# Mutating a nanobody against a Rieske domain protein

The target is a Rieske (2Fe-2S) domain protein from Metallosphaera, and the binder is a nanobody (VHH).

Target sequence: MSREVEFFEVKGYPLMIFRDEGKERIWLAGCPHKRRPLSNSQVSGKVIRCPFHGAEFDLSSGRLVKPPDSKTPCPNDCSLVEVKLVNGEPLFSREPFVPSLPRKE

Starting nanobody: EVQLVESGGGLVQPGGSLTLSCAASGFTISIYGMAWYRQAPGKKRELVAYIWKGGTELYMKSVKGRFTISRDNAKNSVYLQMNSLRAEDTAVYYCAAALKLFSPEYWGQGTLVTVSS

A model of the two together, with the target as the first chain:
Amino acid sequence: MSREVEFFEVKGYPLMIFRDEGKERIWLAGCPHKRRPLSNSQVSGKVIRCPFHGAEFDLSSGRLVKPPDSKTPCPNDCSLVEVKLVNGEPLFSREPFVPSLPRKE
Amino acid sequence: EVQLVESGGGLVQPGGSLTLSCAASGFTISIYGMAWYRQAPGKKRELVAYIWKGGTELYMKSVKGRFTISRDNAKNSVYLQMNSLRAEDTAVYYCAAALKLFSPEYWGQGTLVTVSS
Repeated sequence: MSREVEFFEVKGYPLMIFRDEGKERIWLAGCPHKRRPLSNSQVSGKVIRCPFHGAEFDLSSGRLVKPPDSKTPCPNDCSLVEVKLVNGEPLFSREPFVPSLPRKE
Repeated sequence: EVQLVESGGGLVQPGGSLTLSCAASGFTISIYGMAWYRQAPGKKRELVAYIWKGGTELYMKSVKGRFTISRDNAKNSVYLQMNSLRAEDTAVYYCAAALKLFSPEYWGQGTLVTVSS
């Protein structure tokens, strides 16, 4: 159908595009909870689930729709970072980050 | 008349490398974004890499770190360097020209890349 998520990279940032019938939204492919990658996450309809702590986000709005299952609470602005690409330059709705896997100790 | 002509496809072993070339005629690529797409048997045509007119590069997750797109506006040409090739990279590769990301206006005929031992 017309609902698709594709993962790609521009200027070192992992991004994802969500398409829903004539509308496109581009998000940073990183979970704001602990800045983990979303690039291998399960997508069901309009919802992407972070595999690390189970936070779920609506891909139409970027809003948190299920909180993480974690002792560490979500930050106050726990939503996906929106991205606009202007001639290849990514413009972020707020301060971006580069997602990382958990450190091994 | 507008043409995009791909070349460089062929048979290569896993782990090998190929360079694809795309020569444009009938228009100048300088104002276009340029892309490589691929289509494997039984699958939809998918974007592989895109390069804006200003040179910024976009790579799909499956090829990031292995493929490099480049353009040479003076030669009216676009290239795809493919390294560390895998069986799943087997496809017909198409050059495309687009003013908007994900909206190609012109397509080449395709060149077959087969990765097999």

The site lies mainly on target strands, which supply hydrophobic F7, F8, V10, I17 and L85 among charged residues such as E6, E9 and R19. Target loops add K11, S39, N40, N87 and G88. Numbering runs sequentially along each chain and follows no antibody scheme.

All structures and binding outcomes here come from computation, not from experiment. Each mutant is built from and compared with the reference, the best design so far, which is initially the starting nanobody.

## 1. G54N and E105D

Neither G54 in the binder's CDR2 nor E105 in its CDR3 makes steady contact with the target. Is G54N with E105D predicted to be good or bad for binding?

Good, and this mutant becomes the reference. N54 hydrogen bonds to the backbone of target N87, while D105 finds no lasting partner. An amide reaching a loop that glycine cannot is the likely explanation, though the mutations are not tested separately.

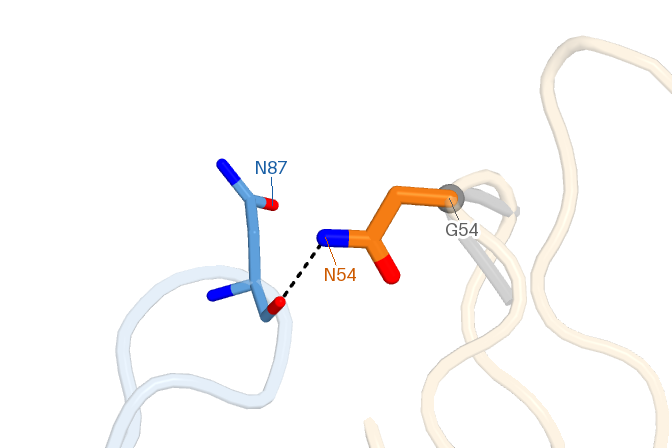
G54N beside target N87, with the old residue in gray, the new one in orange and the target in blue. Each close-up shows one of several predicted models, with close polar atoms joined by dashes; the discussion ignores those that don't recur across predictions.

## 2. L58Y and Y59F

In CDR2, binder L58 rests against target F8 and V10, and binder Y59 forms a backbone-to-backbone hydrogen bond with target E9. Should we expect the target to be bound less tightly after L58Y and Y59F?

Yes, far less tightly. The mutant cannot be placed reliably on the target. Phenylalanine can make the same backbone bond as tyrosine, so suspicion falls on crowding at 58, without proof.

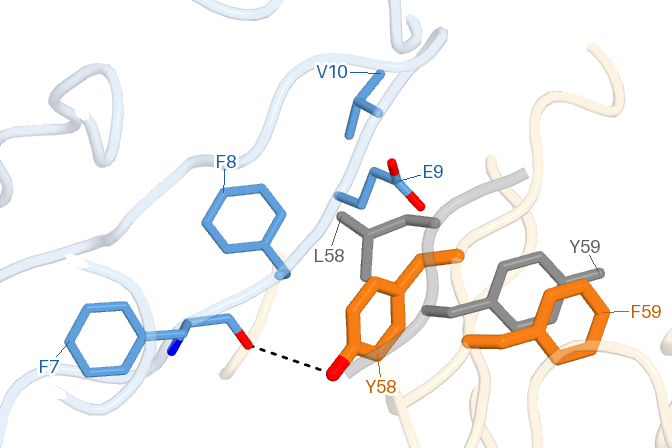
L58Y and Y59F with target F7, F8, E9 and V10.

## 3. L58P

L58P alone replaces the leucine lying against target F8 and V10. Is this mutant a stronger or weaker predicted binder than the reference?

Much weaker, and no convincing complex emerges. Proline probably gives up the leucine's hydrophobic reach, and may also distort the backbone next to the bond between binder Y59 and target E9.

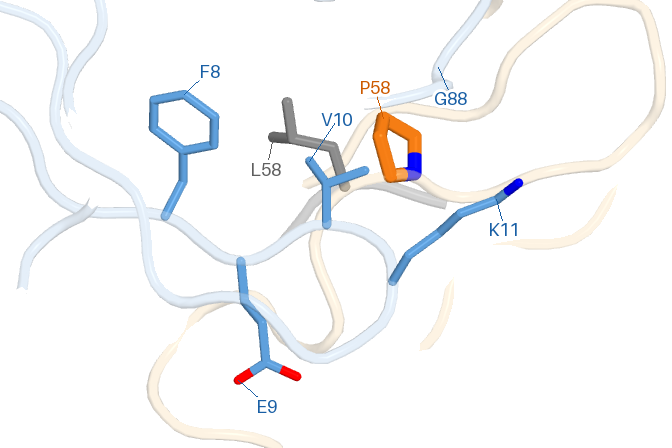
L58P overlaid on the reference pose, with target F8, E9, V10, K11 and G88.

## 4. N54Y and F102R

Binder N54 bonds to the backbone of target N87, and F102 in CDR3 leans on target I17 and R19. If we introduce N54Y and F102R, should we expect the binder to improve?

No, expect a steep decline. The binding geometry becomes uncertain. Arginine would bring positive charge close to target R19, and tyrosine removes the amide at 54, so either could be responsible.

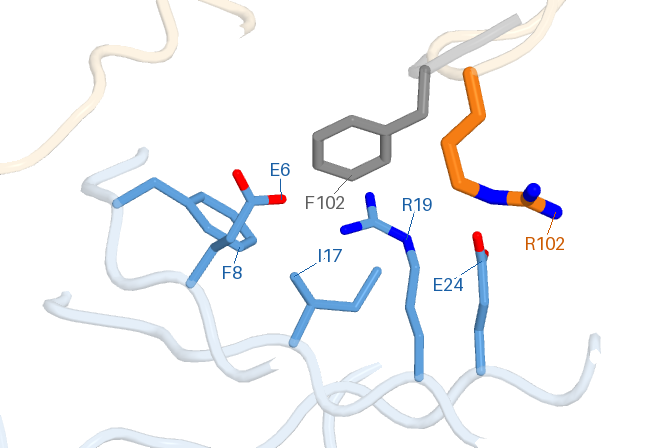
F102R overlaid on the reference pose, with target E6, F8, I17, R19 and E24.

## 5. T56W

T56 in the binder's CDR2 sits against target loop residues K11 and G88. Is T56W good or bad for predicted binding?

Very bad. No dependable bound arrangement is found. Threonine is small and already touches the loops, so there is probably too little room for an indole ring.

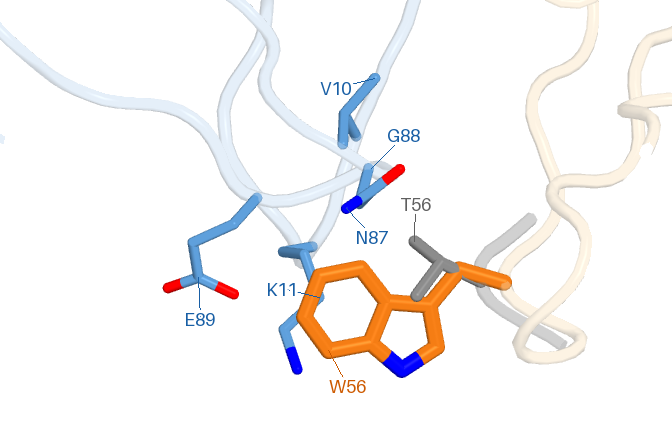
T56W among target V10, K11, N87, G88 and E89.

## 6. I31G and S103R

Binder I31 in CDR1 and S103 in CDR3 both lack a steady target partner. Will the modelled binder hold the target less tightly after I31G and S103R?

No, more tightly, and both mutations join the reference. R103 forms a salt bridge with target E24, while G31 stays out of steady contact. The long, positive side chain plausibly reaches a carboxylate too distant for serine, although a contribution from I31G cannot be excluded.

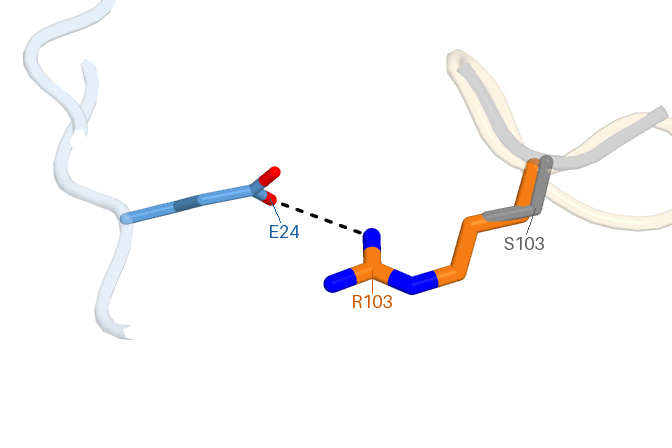
S103R with target E24.

## 7. F102L

In the current reference, binder F102 touches target F8 as well as I17 and R19. Is the F102L mutant predicted to be a stronger or weaker binder?

Far weaker. L102 keeps target I17 but loses F8 and R19. Hydrophobic character alone seems insufficient: the broad, flat ring apparently spans a patch that a branched leucine only partly covers.

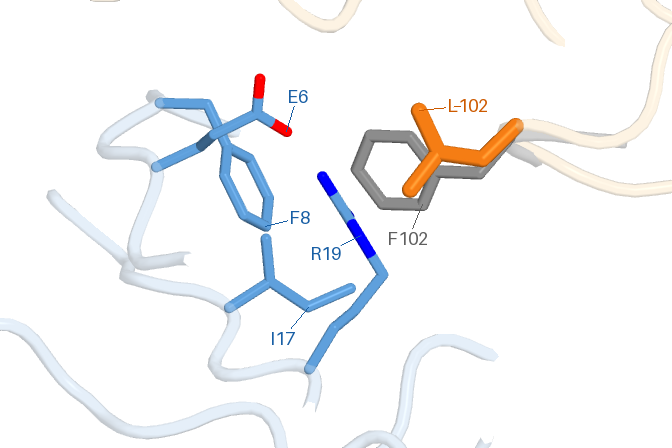
F102L with target E6, F8, I17 and R19.

## 8. W52L and E57S

In CDR2, binder W52 lies across target V10, L85, N87 and G88, whereas binder E57 only grazes target E9, V10 and K11. Should we expect improvement from W52L and E57S?

No, expect a large loss. The mutant has no well-defined position on the target. Shrinking the closely packed tryptophan is the likelier cause, but this pair does not isolate it.

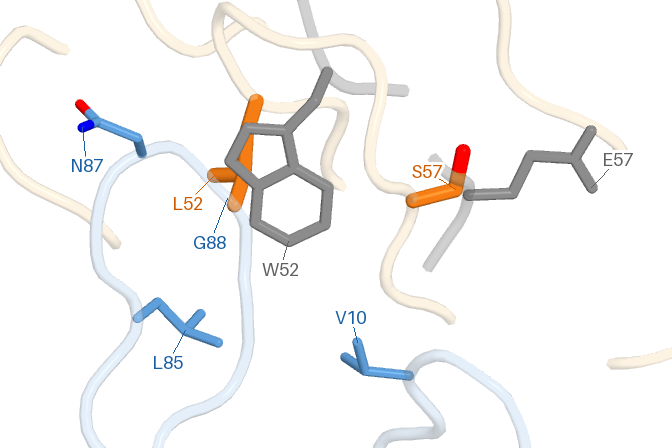
W52L and E57S with target V10, L85, N87 and G88.

## 9. L58Y and Y59W

L58Y again replaces the leucine on target F8 and V10, this time with Y59W at the position whose backbone pairs with target E9. Is the combination expected to be good or bad for binding?

Bad, by a wide margin, and the modelled complex is unreliable. Both mutants carrying L58Y fare poorly, which suggests that tyrosine fits badly there, yet both also alter binder Y59.

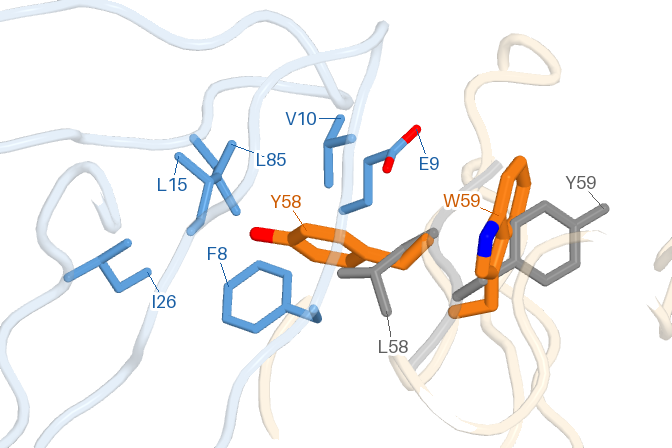
L58Y and Y59W overlaid on the reference pose, with target F8, E9, V10, L15, I26 and L85.

## 10. L58R and F102G

Binder L58 contacts target F8 and V10, and binder F102 contacts target F8, I17 and R19. Is the target predicted to be bound less tightly after L58R and F102G?

Yes, much less tightly. No clear binding mode remains. One mutation puts a charge on a nonpolar patch and the other deletes a ring, so target F8 probably loses good packing from both CDR2 and CDR3.

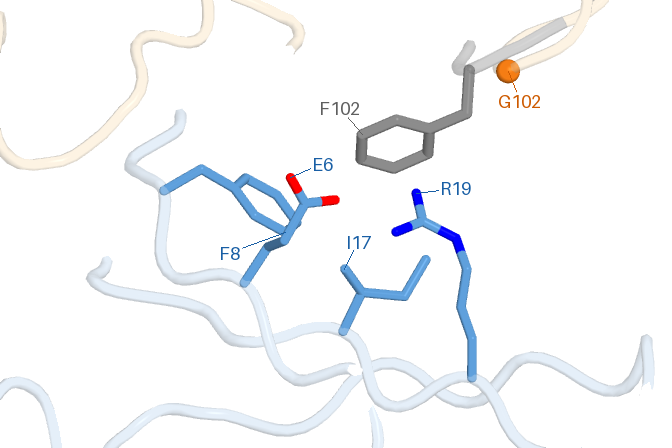
F102G overlaid on the reference pose, with target E6, F8, I17 and R19.

## 11. L58I and R103L

L58I reshapes the side chain on target F8 and V10, and R103L replaces the arginine paired with target E24. Is this mutant computed to bind more strongly or more weakly than the reference?

Far more weakly, and its placement is too uncertain to read contacts from. Leucine at 103 cannot form a salt bridge, and isoleucine, which branches nearer the backbone, may fit poorly at 58. How the loss divides between them is unknown.

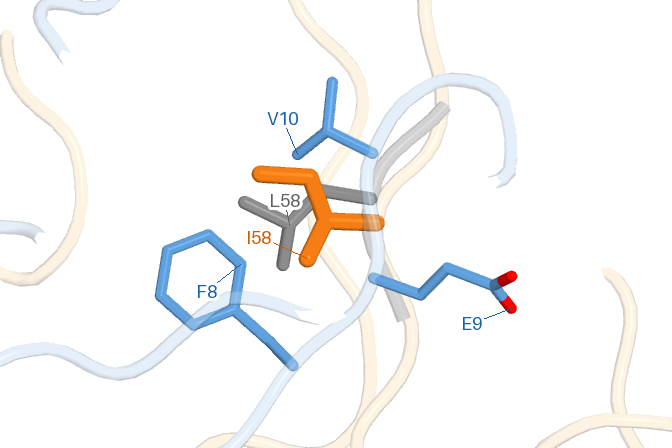
L58I with target F8, E9 and V10.

## 12. W52D and F102Y

Binder W52 covers target V10, L85, N87 and G88, while binder F102 covers target F8, I17 and R19. If we introduce W52D and F102Y, should we expect better binding?

No, expect it to be much worse. The prediction settles on no trustworthy complex. A small, charged aspartate is a poor substitute for tryptophan on a largely nonpolar surface and could explain the loss, leaving open whether position 102 tolerates a hydroxyl.

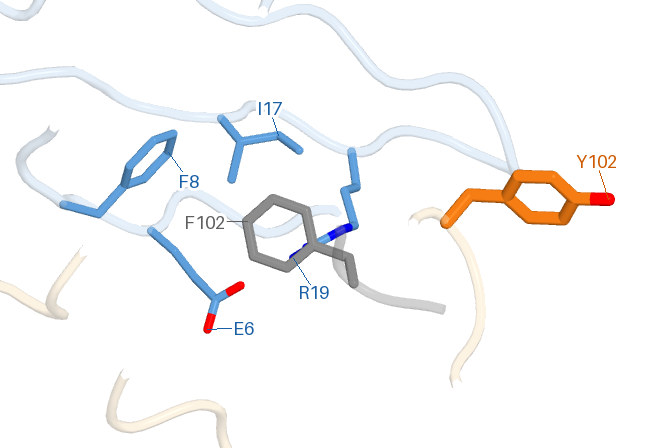
F102Y overlaid on the reference pose, with target E6, F8, I17 and R19.

## 13. R103Y

R103Y changes only the binder residue that forms the salt bridge with target E24. Is it good or bad for modelled binding?

Very bad. Y103 still hydrogen bonds to target E24 and rests against it, but the charge pairing is gone. That loss, perhaps with the cost of fitting a bulky ring, seems to outweigh the new contacts.

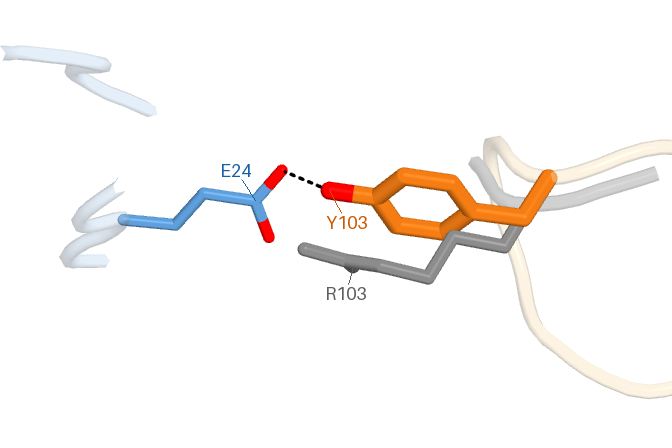
R103Y with target E24.

## 14. F102V and R103Y

F102V replaces the ring on target F8, I17 and R19, and R103Y replaces the charged partner of target E24. Should we expect a looser hold on the target?

Yes, a far looser one, with no reliable docked structure. R103Y is already damaging alone, and valine is smaller than the leucine that falls short at 102, so both probably contribute.

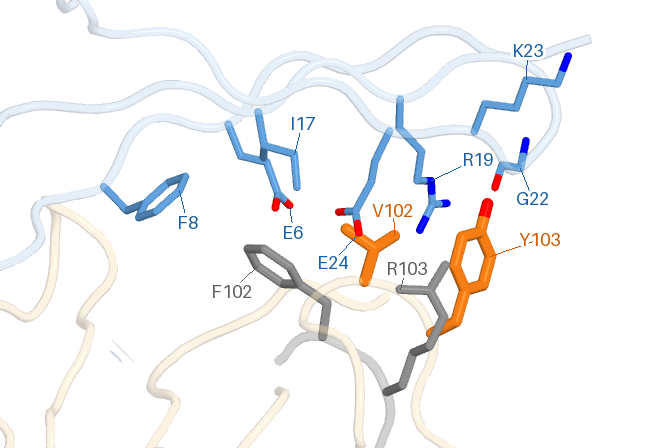
F102V and R103Y with target residues including F8, I17, R19 and E24.

## 15. L99K

L99 in the binder's CDR3 has no persistent contact with the target. Is the L99K mutant a stronger or weaker predicted binder than the reference?

Stronger, and it becomes the reference. K99 has no persistent target contact either, so the contacts do not explain the gain. An effect on loop shape or overall charge is possible, but speculative.

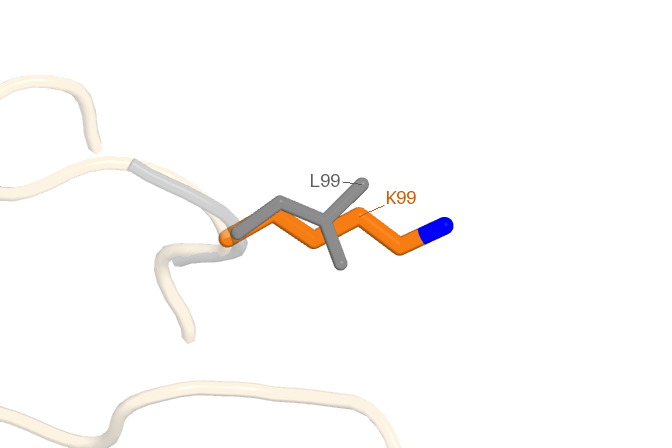
L99K, with no target residue near enough to draw.

## 16. W52I

W52I alone replaces the tryptophan spanning target V10, L85, N87 and G88. Should we expect the binder to improve?

No, expect a sharp decline. The mutant finds no convincing position on the target. Isoleucine is also hydrophobic, so the size and flat shape of the indole are probably what count, in line with the mutants carrying leucine or aspartate here.

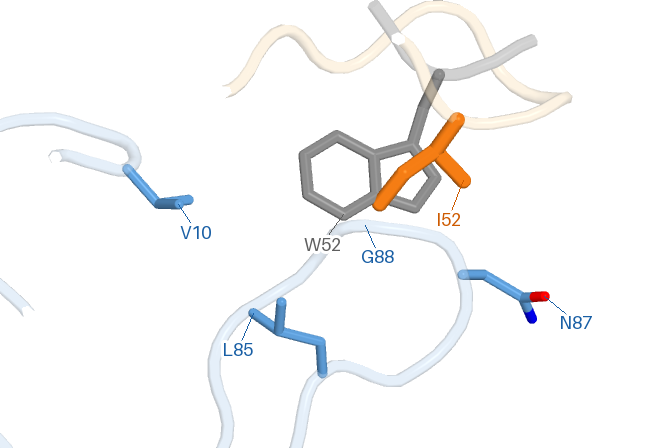
W52I with target V10, L85, N87 and G88.

## 17. L101N and R103L

In CDR3, binder L101 just brushes target L85, and binder R103 pairs with target E24. Are L101N and R103L together predicted to be good or bad for binding?

Very bad, and the bound arrangement is unresolved. Leucine offers target E24 neither a charge nor a hydrogen bond, which may explain why both mutants carrying R103L suffer. A polar residue at 101 could add to the damage.

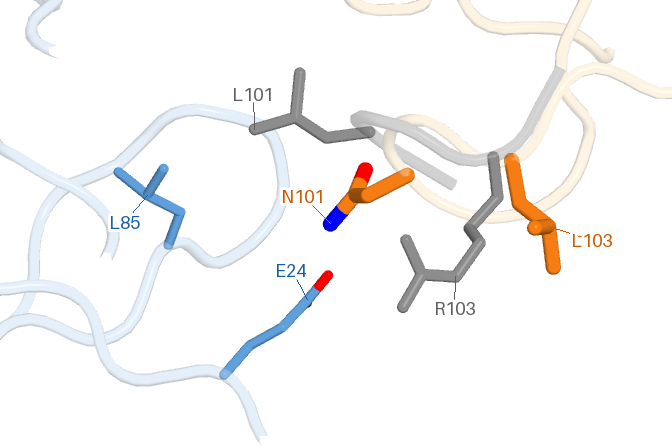
L101N and R103L overlaid on the reference pose, with target E24 and L85.

## 18. R103H

R103H puts histidine in place of the arginine bridging to target E24. Will the target be bound less tightly in the prediction?

No, about equally tightly, and the reference is unchanged. H103 hydrogen bonds to target E24, while elsewhere binder K61 loses its packing against target S39. A salt bridge therefore appears dispensable. Tyrosine also donates a hydrogen bond yet does far worse, so histidine's smaller, more polar ring may simply fit better.

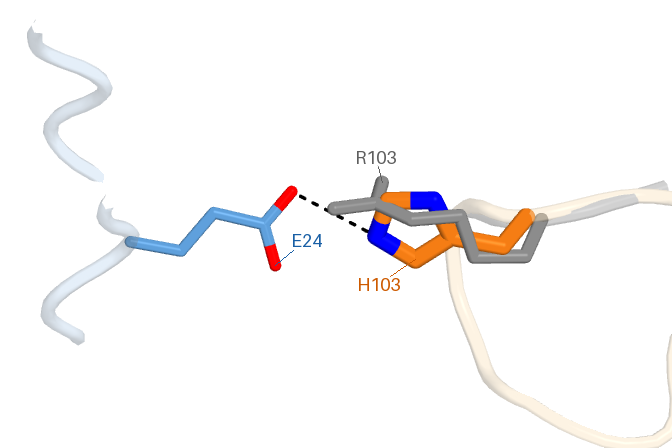
R103H with target E24.

## The best design and what the target wants

The best design is mutant 15, which carries I31G, G54N, L99K, S103R and E105D. Its predicted binding is far better than that of the starting nanobody, and its interface is modelled with confidence.

Final sequence: EVQLVESGGGLVQPGGSLTLSCAASGFTISGYGMAWYRQAPGKKRELVAYIWKNGTELYMKSVKGRFTISRDNAKNSVYLQMNSLRAEDTAVYYCAAAKKLFRPDYWGQGTLVTVSS

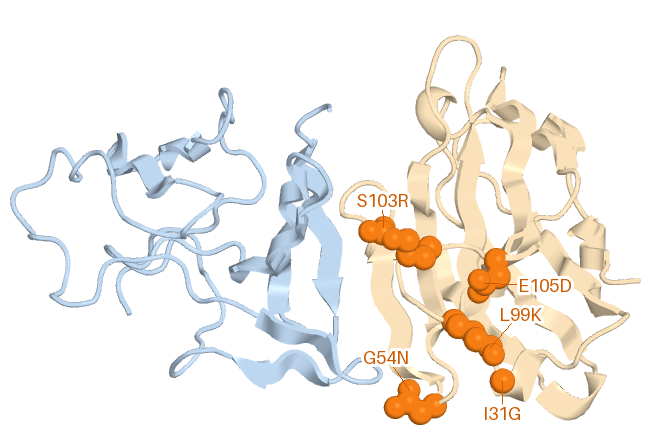
The final complex, with the target in pale blue, the binder in pale orange and the side chains changed from the start as orange spheres.

The predictions favor keeping a closely fitted hydrophobic center: binder W52 on target V10, L85, N87 and G88, binder L58 on target F8 and V10, and binder F102 on target F8, I17 and R19. Positions 52 and 102 appear to need their aromatic rings. Leucine is the safest choice at 58, although only proline is tested there alone.

Around this center, binder Y59 and K61 pair their backbones with target E9 and F7, respectively, and K61 also hydrogen bonds to target S39 and N40. Binder M60 lies against target E6 and F8, and in the final complex binder K64 and K44 form salt bridges with target E9 and E4. The framework residues K44, M60, K61 and K64 are never mutated, so their value is inferred from contacts alone.

At the edges, the predictions favor a small residue such as threonine at binder position 56, asparagine at 54 for the backbone of target N87, and arginine or histidine at 103 for target E24. They also favor lysine at 99, for no visible reason. They argue against trading the central rings for smaller side chains, and against tryptophan at 56, proline at 58 and tyrosine at 103. With less certainty, since those mutations come in pairs, they also discourage charges at 52, 58 and 102.